Designing a minibinder against a Massilia AAA family ATPase

The binder covers a surface of this Massilia AAA family ATPase where a helix bearing a tryptophan and arginines lies beside an exposed strand edge and a second tryptophan. The binder has 71 residues, with three helices and a long loop after the first. All structures and binding effects described here are computed, not measured.

Target sequence: MTLVCLLGRHGSGKSTIGADLVPHGFQHTSVGVLRRLAKASQFPVDVPAALMMAMRRERAGSPMSALTAQKLVDHAAASPKAVLDGFPSSVEHLALLPAHTVFCVVWTPAKLRLQRLKHRSDTTKRVWTPGLHSEREATLPVLLWTLRRTRRCIFVSNSSTPRDAVIKMLEKLGAT

Starting binder sequence: MIEKLMKLYERYLSEFYDVYIGNPKYSDLSKEEAEEFEKEDEELFEYYLKKYKKGDTSFFDLFDATDSKDN

Each trial mutates the working design, the best binder so far. Mutations always refer to the binder, and the residues they contact belong to the target.

In the first helix, R11 rests on W145 near the like charges of R148 and R149, E15 forms salt bridges with those arginines, and I21 touches F155. Would you estimate that R11I+E15L+I21F improves, impairs or maintains binding? It likely impairs it. The variant has no reliable placement on the target, but losing the salt bridges may outweigh any relief from repulsion.

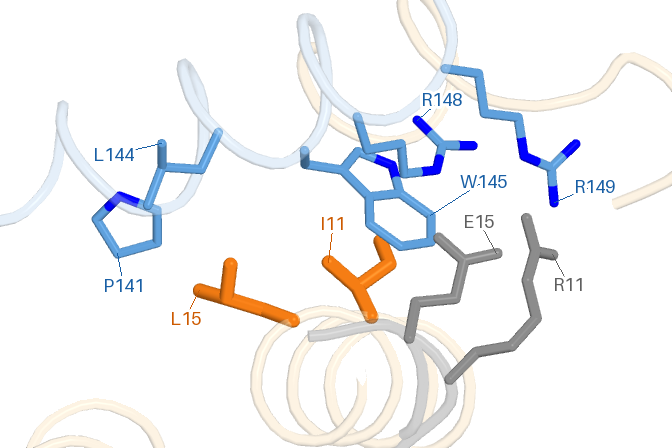
R11I and E15L on the starting pose near W145, R148 and R149, with old side chains gray, new ones orange and target residues blue. In every panel, a dashed line is a polar contact in that particular model; the discussion ignores those that don't recur across predictions.

Does R11Y+D41L+L44I weaken or strengthen binding? Besides R11, it changes the second helix, where D41 pairs with R9 and L44 meets P141. Predicted binding weakens, and the complex is too uncertain to read. Leucine cannot keep the salt bridge, which is one possible cost.

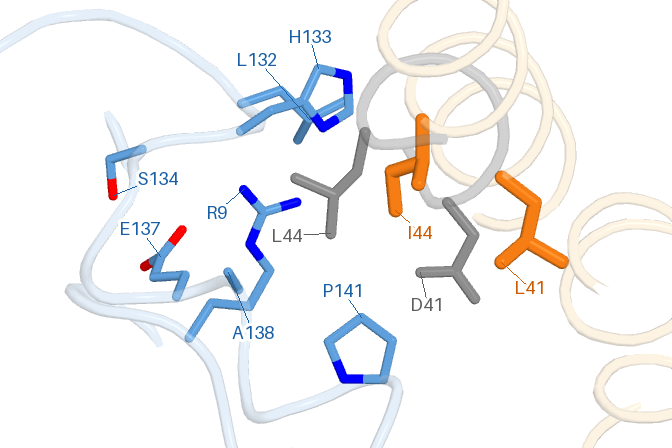
L44I and D41L near R9, A138 and P141.

Y20 lies against R148 and F155 and hydrogen-bonds to the R148 backbone. E33 touches W107 and hydrogen-bonds to S157 and S159. What happens to binding with Y20L+E33R? It likely goes down, with no dependable bound structure. Leucine lacks the hydroxyl, and arginine may suit the serines less well than a carboxylate does.

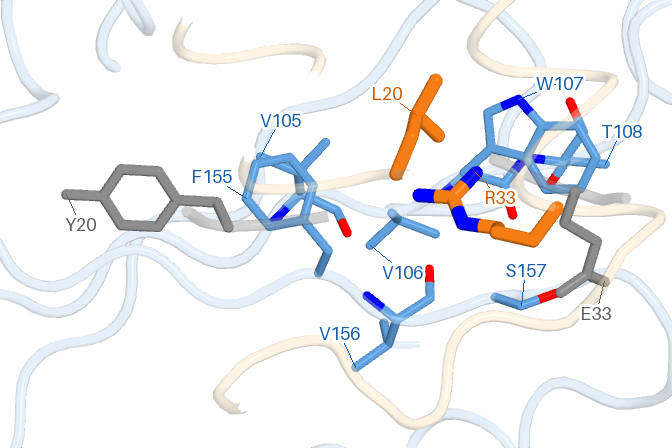
Y20L and E33R on the starting pose, with W107, F155 and S157.

F16 contacts L144 and F155, loop residue L29 nestles against W107, F155, V156 and S157, and D70 pairs with R148. Could F16H+L29F+D70N give a tighter hold? No, the predicted hold is looser and the arrangement unclear. A more polar ring at 16 or the lost charge at 70 could be responsible, though no mutation is tested alone.

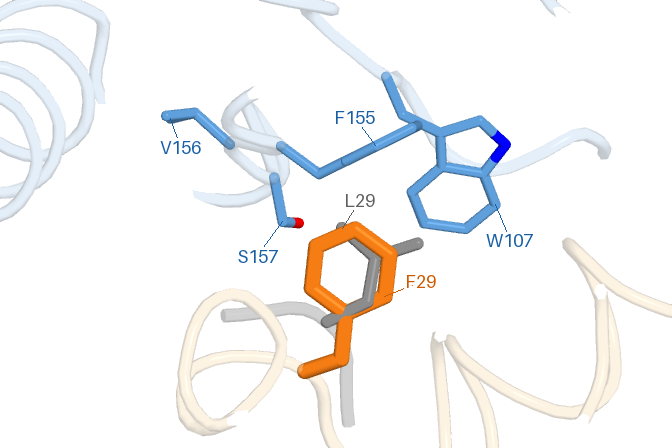
L29F beside W107, F155, V156 and S157.

Should R11E+E33K improve, impair or maintain binding? It reverses one charge beside the target's arginines and another at its serines. It likely impairs binding, leaving the docking unresolved. An acid at 11 looks electrostatically attractive, so suspicion falls on E33, also replaced in the third trial, although R11 may matter too.

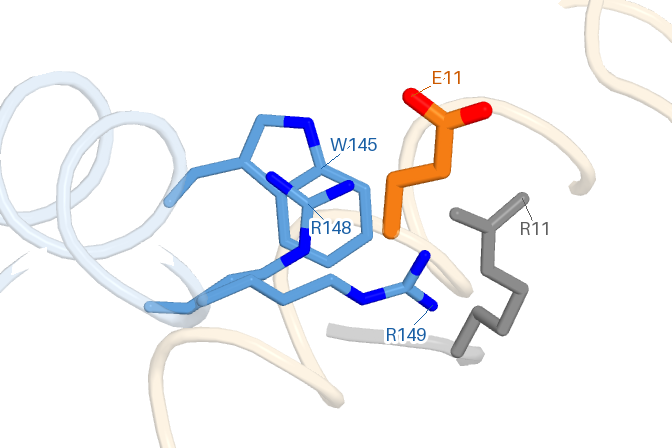
R11E on the starting pose near W145, R148 and R149.

Y12 spans P141 and W145, while L29 covers the strand next to W107. Does Y12I+L29R weaken or strengthen binding? The prediction is weaker binding, without a trustworthy geometry. Removing a broad ring and putting a charge in a largely nonpolar site could both hurt.

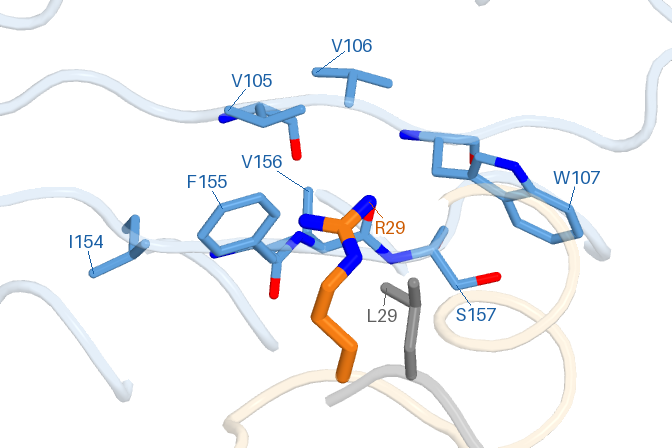
L29R on the starting pose near W107, F155 and V156.

What happens to binding with L44S+Y48F, given that L44 touches P141 and Y48 touches A138? It likely stays put, and the working design is retained. S44 hydrogen-bonds to R9, F48 contacts E135 and A138, and the binder's K51 gains a salt bridge with E135. These gains may offset the lost P141 contact.

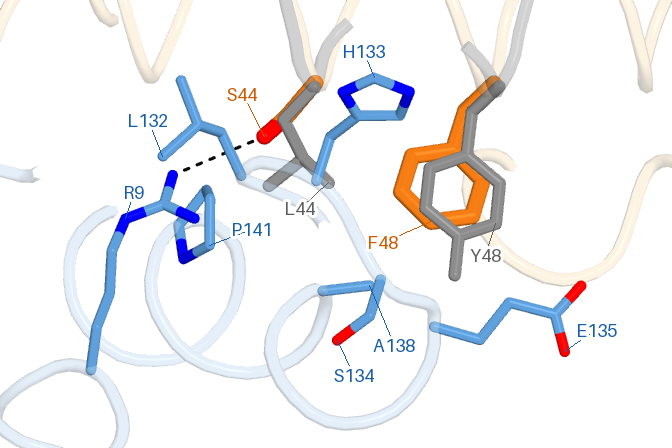
L44S and Y48F near R9, E135, A138 and P141.

Could R11Y+L44F+Y48P, replacing the residues on W145, P141 and A138, tighten the hold? No, a looser hold is predicted, and the binder's position is uncertain. Proline lacks the backbone NH that a helix needs, so it may distort the second helix.

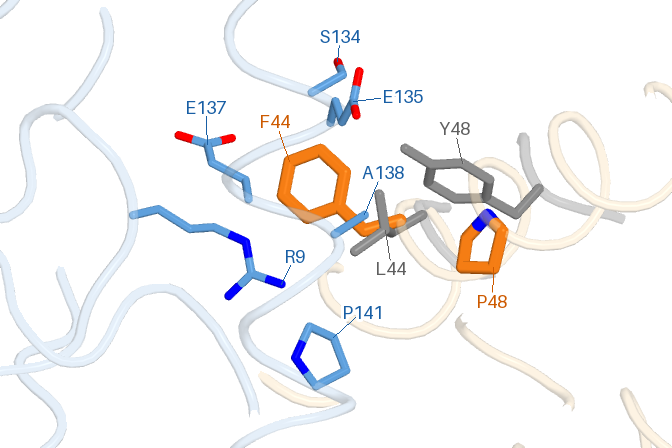
L44F and Y48P near A138 and P141.

In the third helix, F63 covers P141, V142 and W145, while D67 only grazes W145 and R148. Would F63M+D67L improve, impair or maintain binding? It likely maintains it, and neither mutation is kept. M63 just brushes V142 and the binder's L8 leaves W145, but L67 settles against that tryptophan, perhaps compensating.

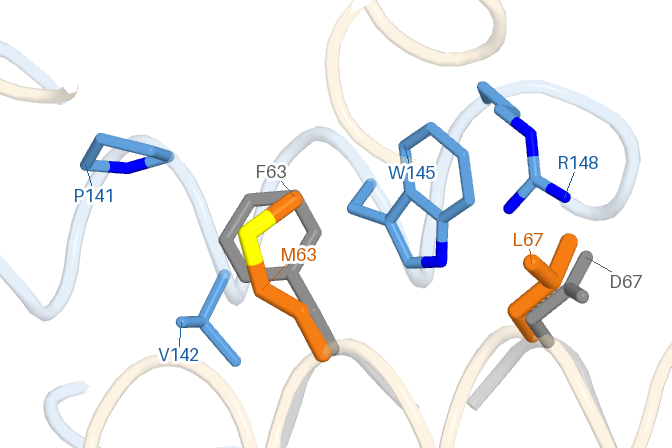
F63M and D67L near P141, V142, W145 and R148.

Loop residue D28 makes a backbone hydrogen bond with F155, bonds to the S157 backbone, and touches V156 and K168. L8 meets W145, F59 meets A138, and F63 covers the nonpolar patch between them. Does L8R+D28K+F59L+F63Y weaken or strengthen binding? It is expected to weaken it, and no clear complex emerges. Added positive charge may be unwelcome on a surface already rich in lysine and arginine.

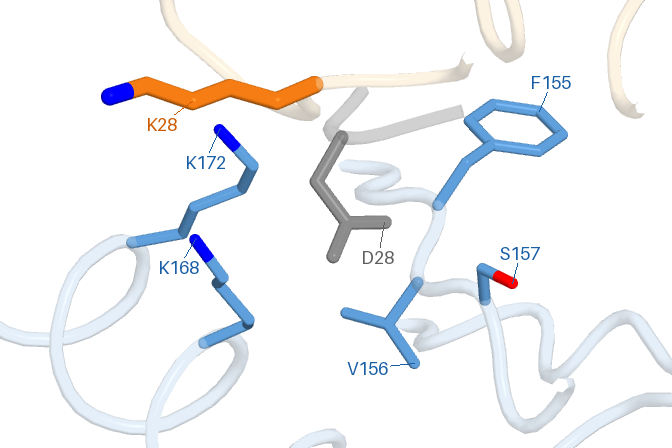
D28K on the starting pose near S157, K168 and K172.

What happens to binding with D28E+E36R+D67H+D70E? D28 sits at the strand edge, E36 on W107, D67 loosely by W145 and R148, and D70 in a salt bridge with R148. Binding likely goes down, with no credible placement to inspect. Even a charge-preserving change such as D28E alters reach, but the cause cannot be singled out.

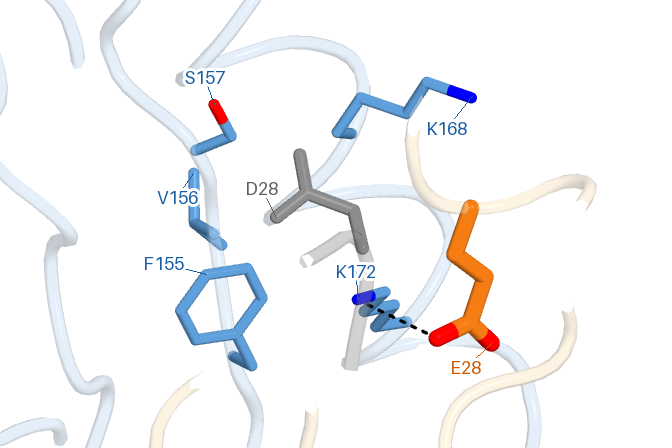
D28E near F155, S157 and K168.

V19 has no lasting target contact, whereas D28 lies along the strand from F155 to S157. Could V19L+D28T give a tighter hold? Yes, the predicted hold is tighter, and both mutations enter the working design. T28 keeps the hydrogen bonds and adds contact with K172. L19 still makes no lasting contact, but the binder's F16 gains W145 and R148, and its E40 forms a backbone hydrogen bond with R9. Short, branched threonine may suit a strand-like backbone, while leucine may steady the helix.

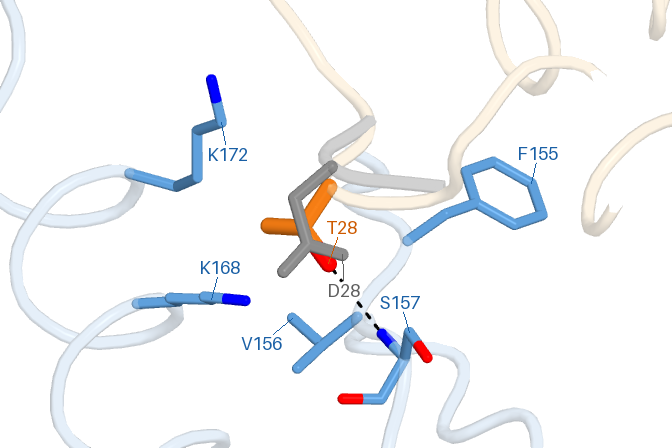
D28T beside F155, V156, S157, K168 and K172.

F16 now touches L144, W145, R148 and F155, and Y20 engages R148 and F155. Y26 pairs its backbone with F155, and L29 lies between W107 and the strand. Would F16I+Y20I+Y26N+L29F improve, impair or maintain binding? It likely improves it greatly, and all four mutations are carried forward. I16 retains only L144 and I20 only F155, while the binder's L19 now reaches R148 and F155. N26 keeps the backbone pairing and adds a hydrogen bond to R152, and F29 keeps leucine's partners. Smaller side chains may let the first helix seat better, despite some lost contacts elsewhere. L29F also appeared in the weaker fourth variant, so its company seems to matter.

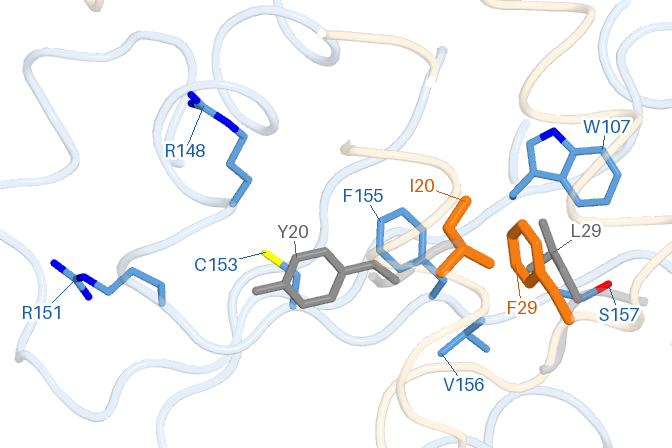
L29F and Y20I near W107, R148 and F155.

F37, in the second helix, contacts V105, W107 and F155. R11 rests on W145, Y48 now engages R136, and D67 pairs with R148. Does R11K+F37L+Y48H+D67R weaken or strengthen binding? Predicted binding weakens sharply, and the binder shifts. L37 keeps only W107, H48 loses steady contact, and the loop's hydrogen bonds to R152 disappear. K11 and R67 touch W145, but the salt bridge from 67 is gone. Reduced packing and the charge reversal probably both contribute.

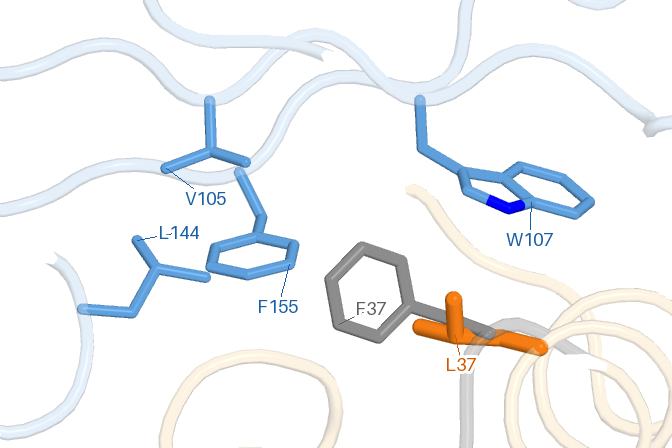
F37L near V105, W107 and F155.

What happens to binding with F45M+F63L+T66I? F45 has no steady partner, F63 covers P141, V142 and W145, and T66 currently touches V91. Binding likely goes up, and the working design takes all three. M45 remains without a partner, L63 contacts V142 and W145 with a backbone hydrogen bond to the latter, and I66 meets W145 and T146. The binder's F59 picks up P141, though D41 loses its salt bridge to R9. Aliphatic side chains may fit the third helix more snugly around the tryptophan.

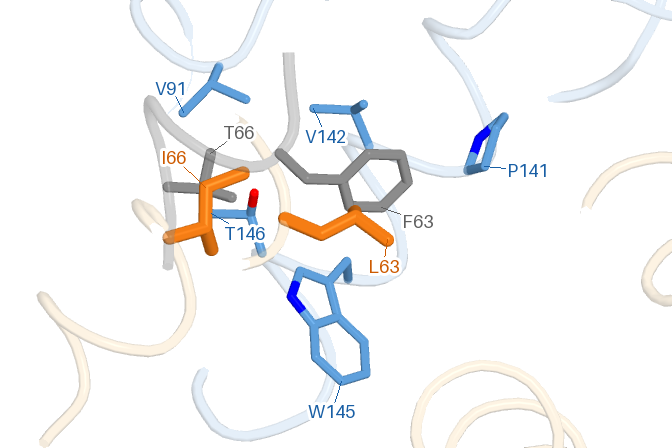
T66I and F63L near V91, V142, W145 and T146.

K25 touches A175 and bonds to R152 through backbone, N26 bonds to R152 and F155, F29 sits by W107 and the strand, and L62 meets V142. Could K25E+N26L+F29I+L62K tighten the hold? No, the modelled hold is looser. L26 keeps its backbone pairing and touches T176, and I29 keeps the same neighbors, but the R152 bonds vanish and E25 and K62 only skim the target. Weaker anchoring of the loop is a plausible cause.

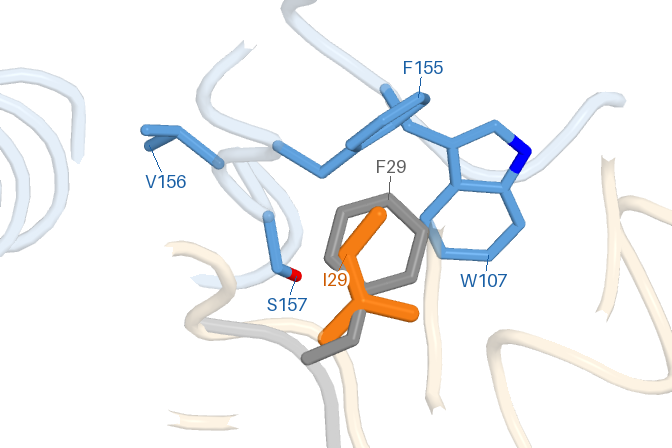
F29I beside W107, F155, V156 and S157.

R11 and E15 both lie on W145, with E15 also bridging to R148 and R149, and L62 touches V142. Would R11M+E15L+L62V improve, impair or maintain binding? It likely impairs it severely. The new side chains keep those packing contacts, but the salt bridges go and the binder's I16 leaves L144. As in the first trial, leucine appears a poor substitute for an acid facing arginines.

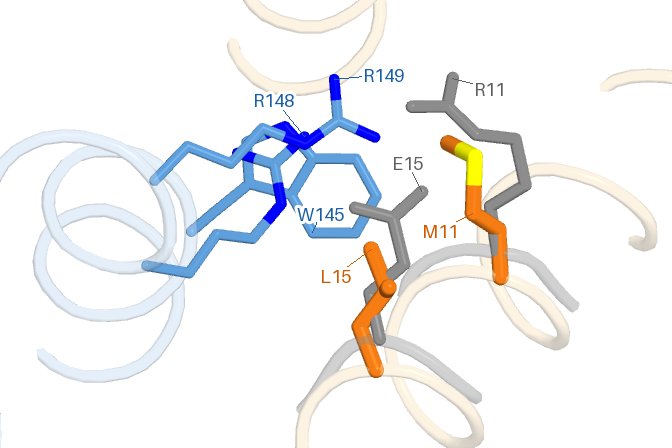
E15L and R11M near W145, R148 and R149.

L19 lies against R148 and F155, and F37 spans W107 and F155. Does L19E+F37M weaken or strengthen binding? It is predicted to weaken it greatly. E19 keeps only F155, forming no salt bridge, M37 keeps only W107, and the binder's R11 and E15 slip off W145. Both replacements tried at 37 lose F155, suggesting that the ring is needed to span this site, though neither was tested alone.

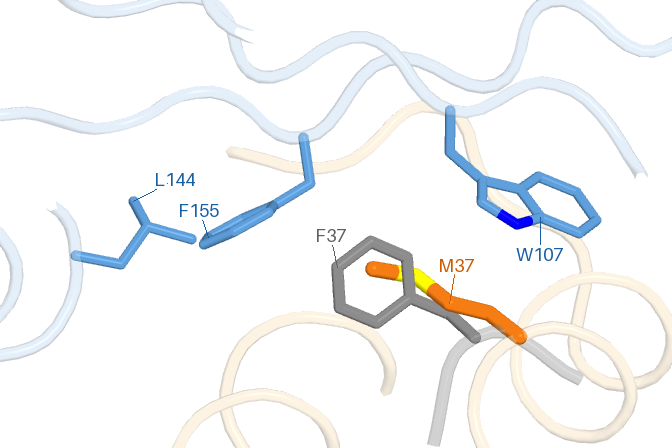
F37M near W107, L144 and F155.

The best design overall comes from the fifteenth trial and carries F16I+V19L+Y20I+Y26N+D28T+L29F+F45M+F63L+T66I. It is predicted to bind far better than the start, with a confidently modelled interface.

Its sequence is: MIEKLMKLYERYLSEIYDLIIGNPKNSTFSKEEAEEFEKEDEELMEYYLKKYKKGDTSFFDLLDAIDSKDN

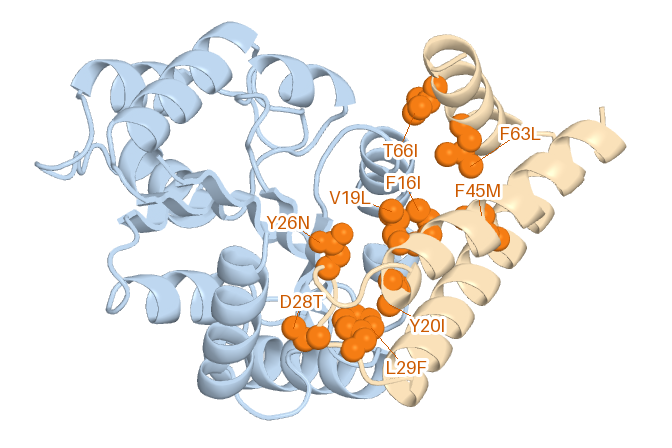
The whole final complex, with the target pale blue, the binder pale orange and side chains that differ from the start as orange spheres.

The predictions favor a binder that covers two nonpolar patches and pairs with the strand edge. Around the target's W107, L144 and F155, they favor phenylalanines at binder positions 29 and 37, with aliphatic residues at 16, 19 and 20. Around P141, V142 and W145, they favor Y12 and F59 alongside aliphatic residues at 62, 63 and 66. In the loop, N26 and T28 pair their backbones with F155, with asparagine also bonding to R152 and compact threonine fitting beside K168 and K172.

Acids are favored at the borders: binder E15 and D67 facing R148 and R149, E33 at S157 and S159, and E40 at R113. Changes to avoid include neutralizing 15, placing positive charge at 28, 33 or 67, removing the ring at 37, and putting charges or proline into nonpolar helical contacts. Every variant that replaced R11 also fared worse, despite its like-charged neighbors. Because mutations always came in groups, these preferences are inferences from combinations, and no position's contribution is established alone.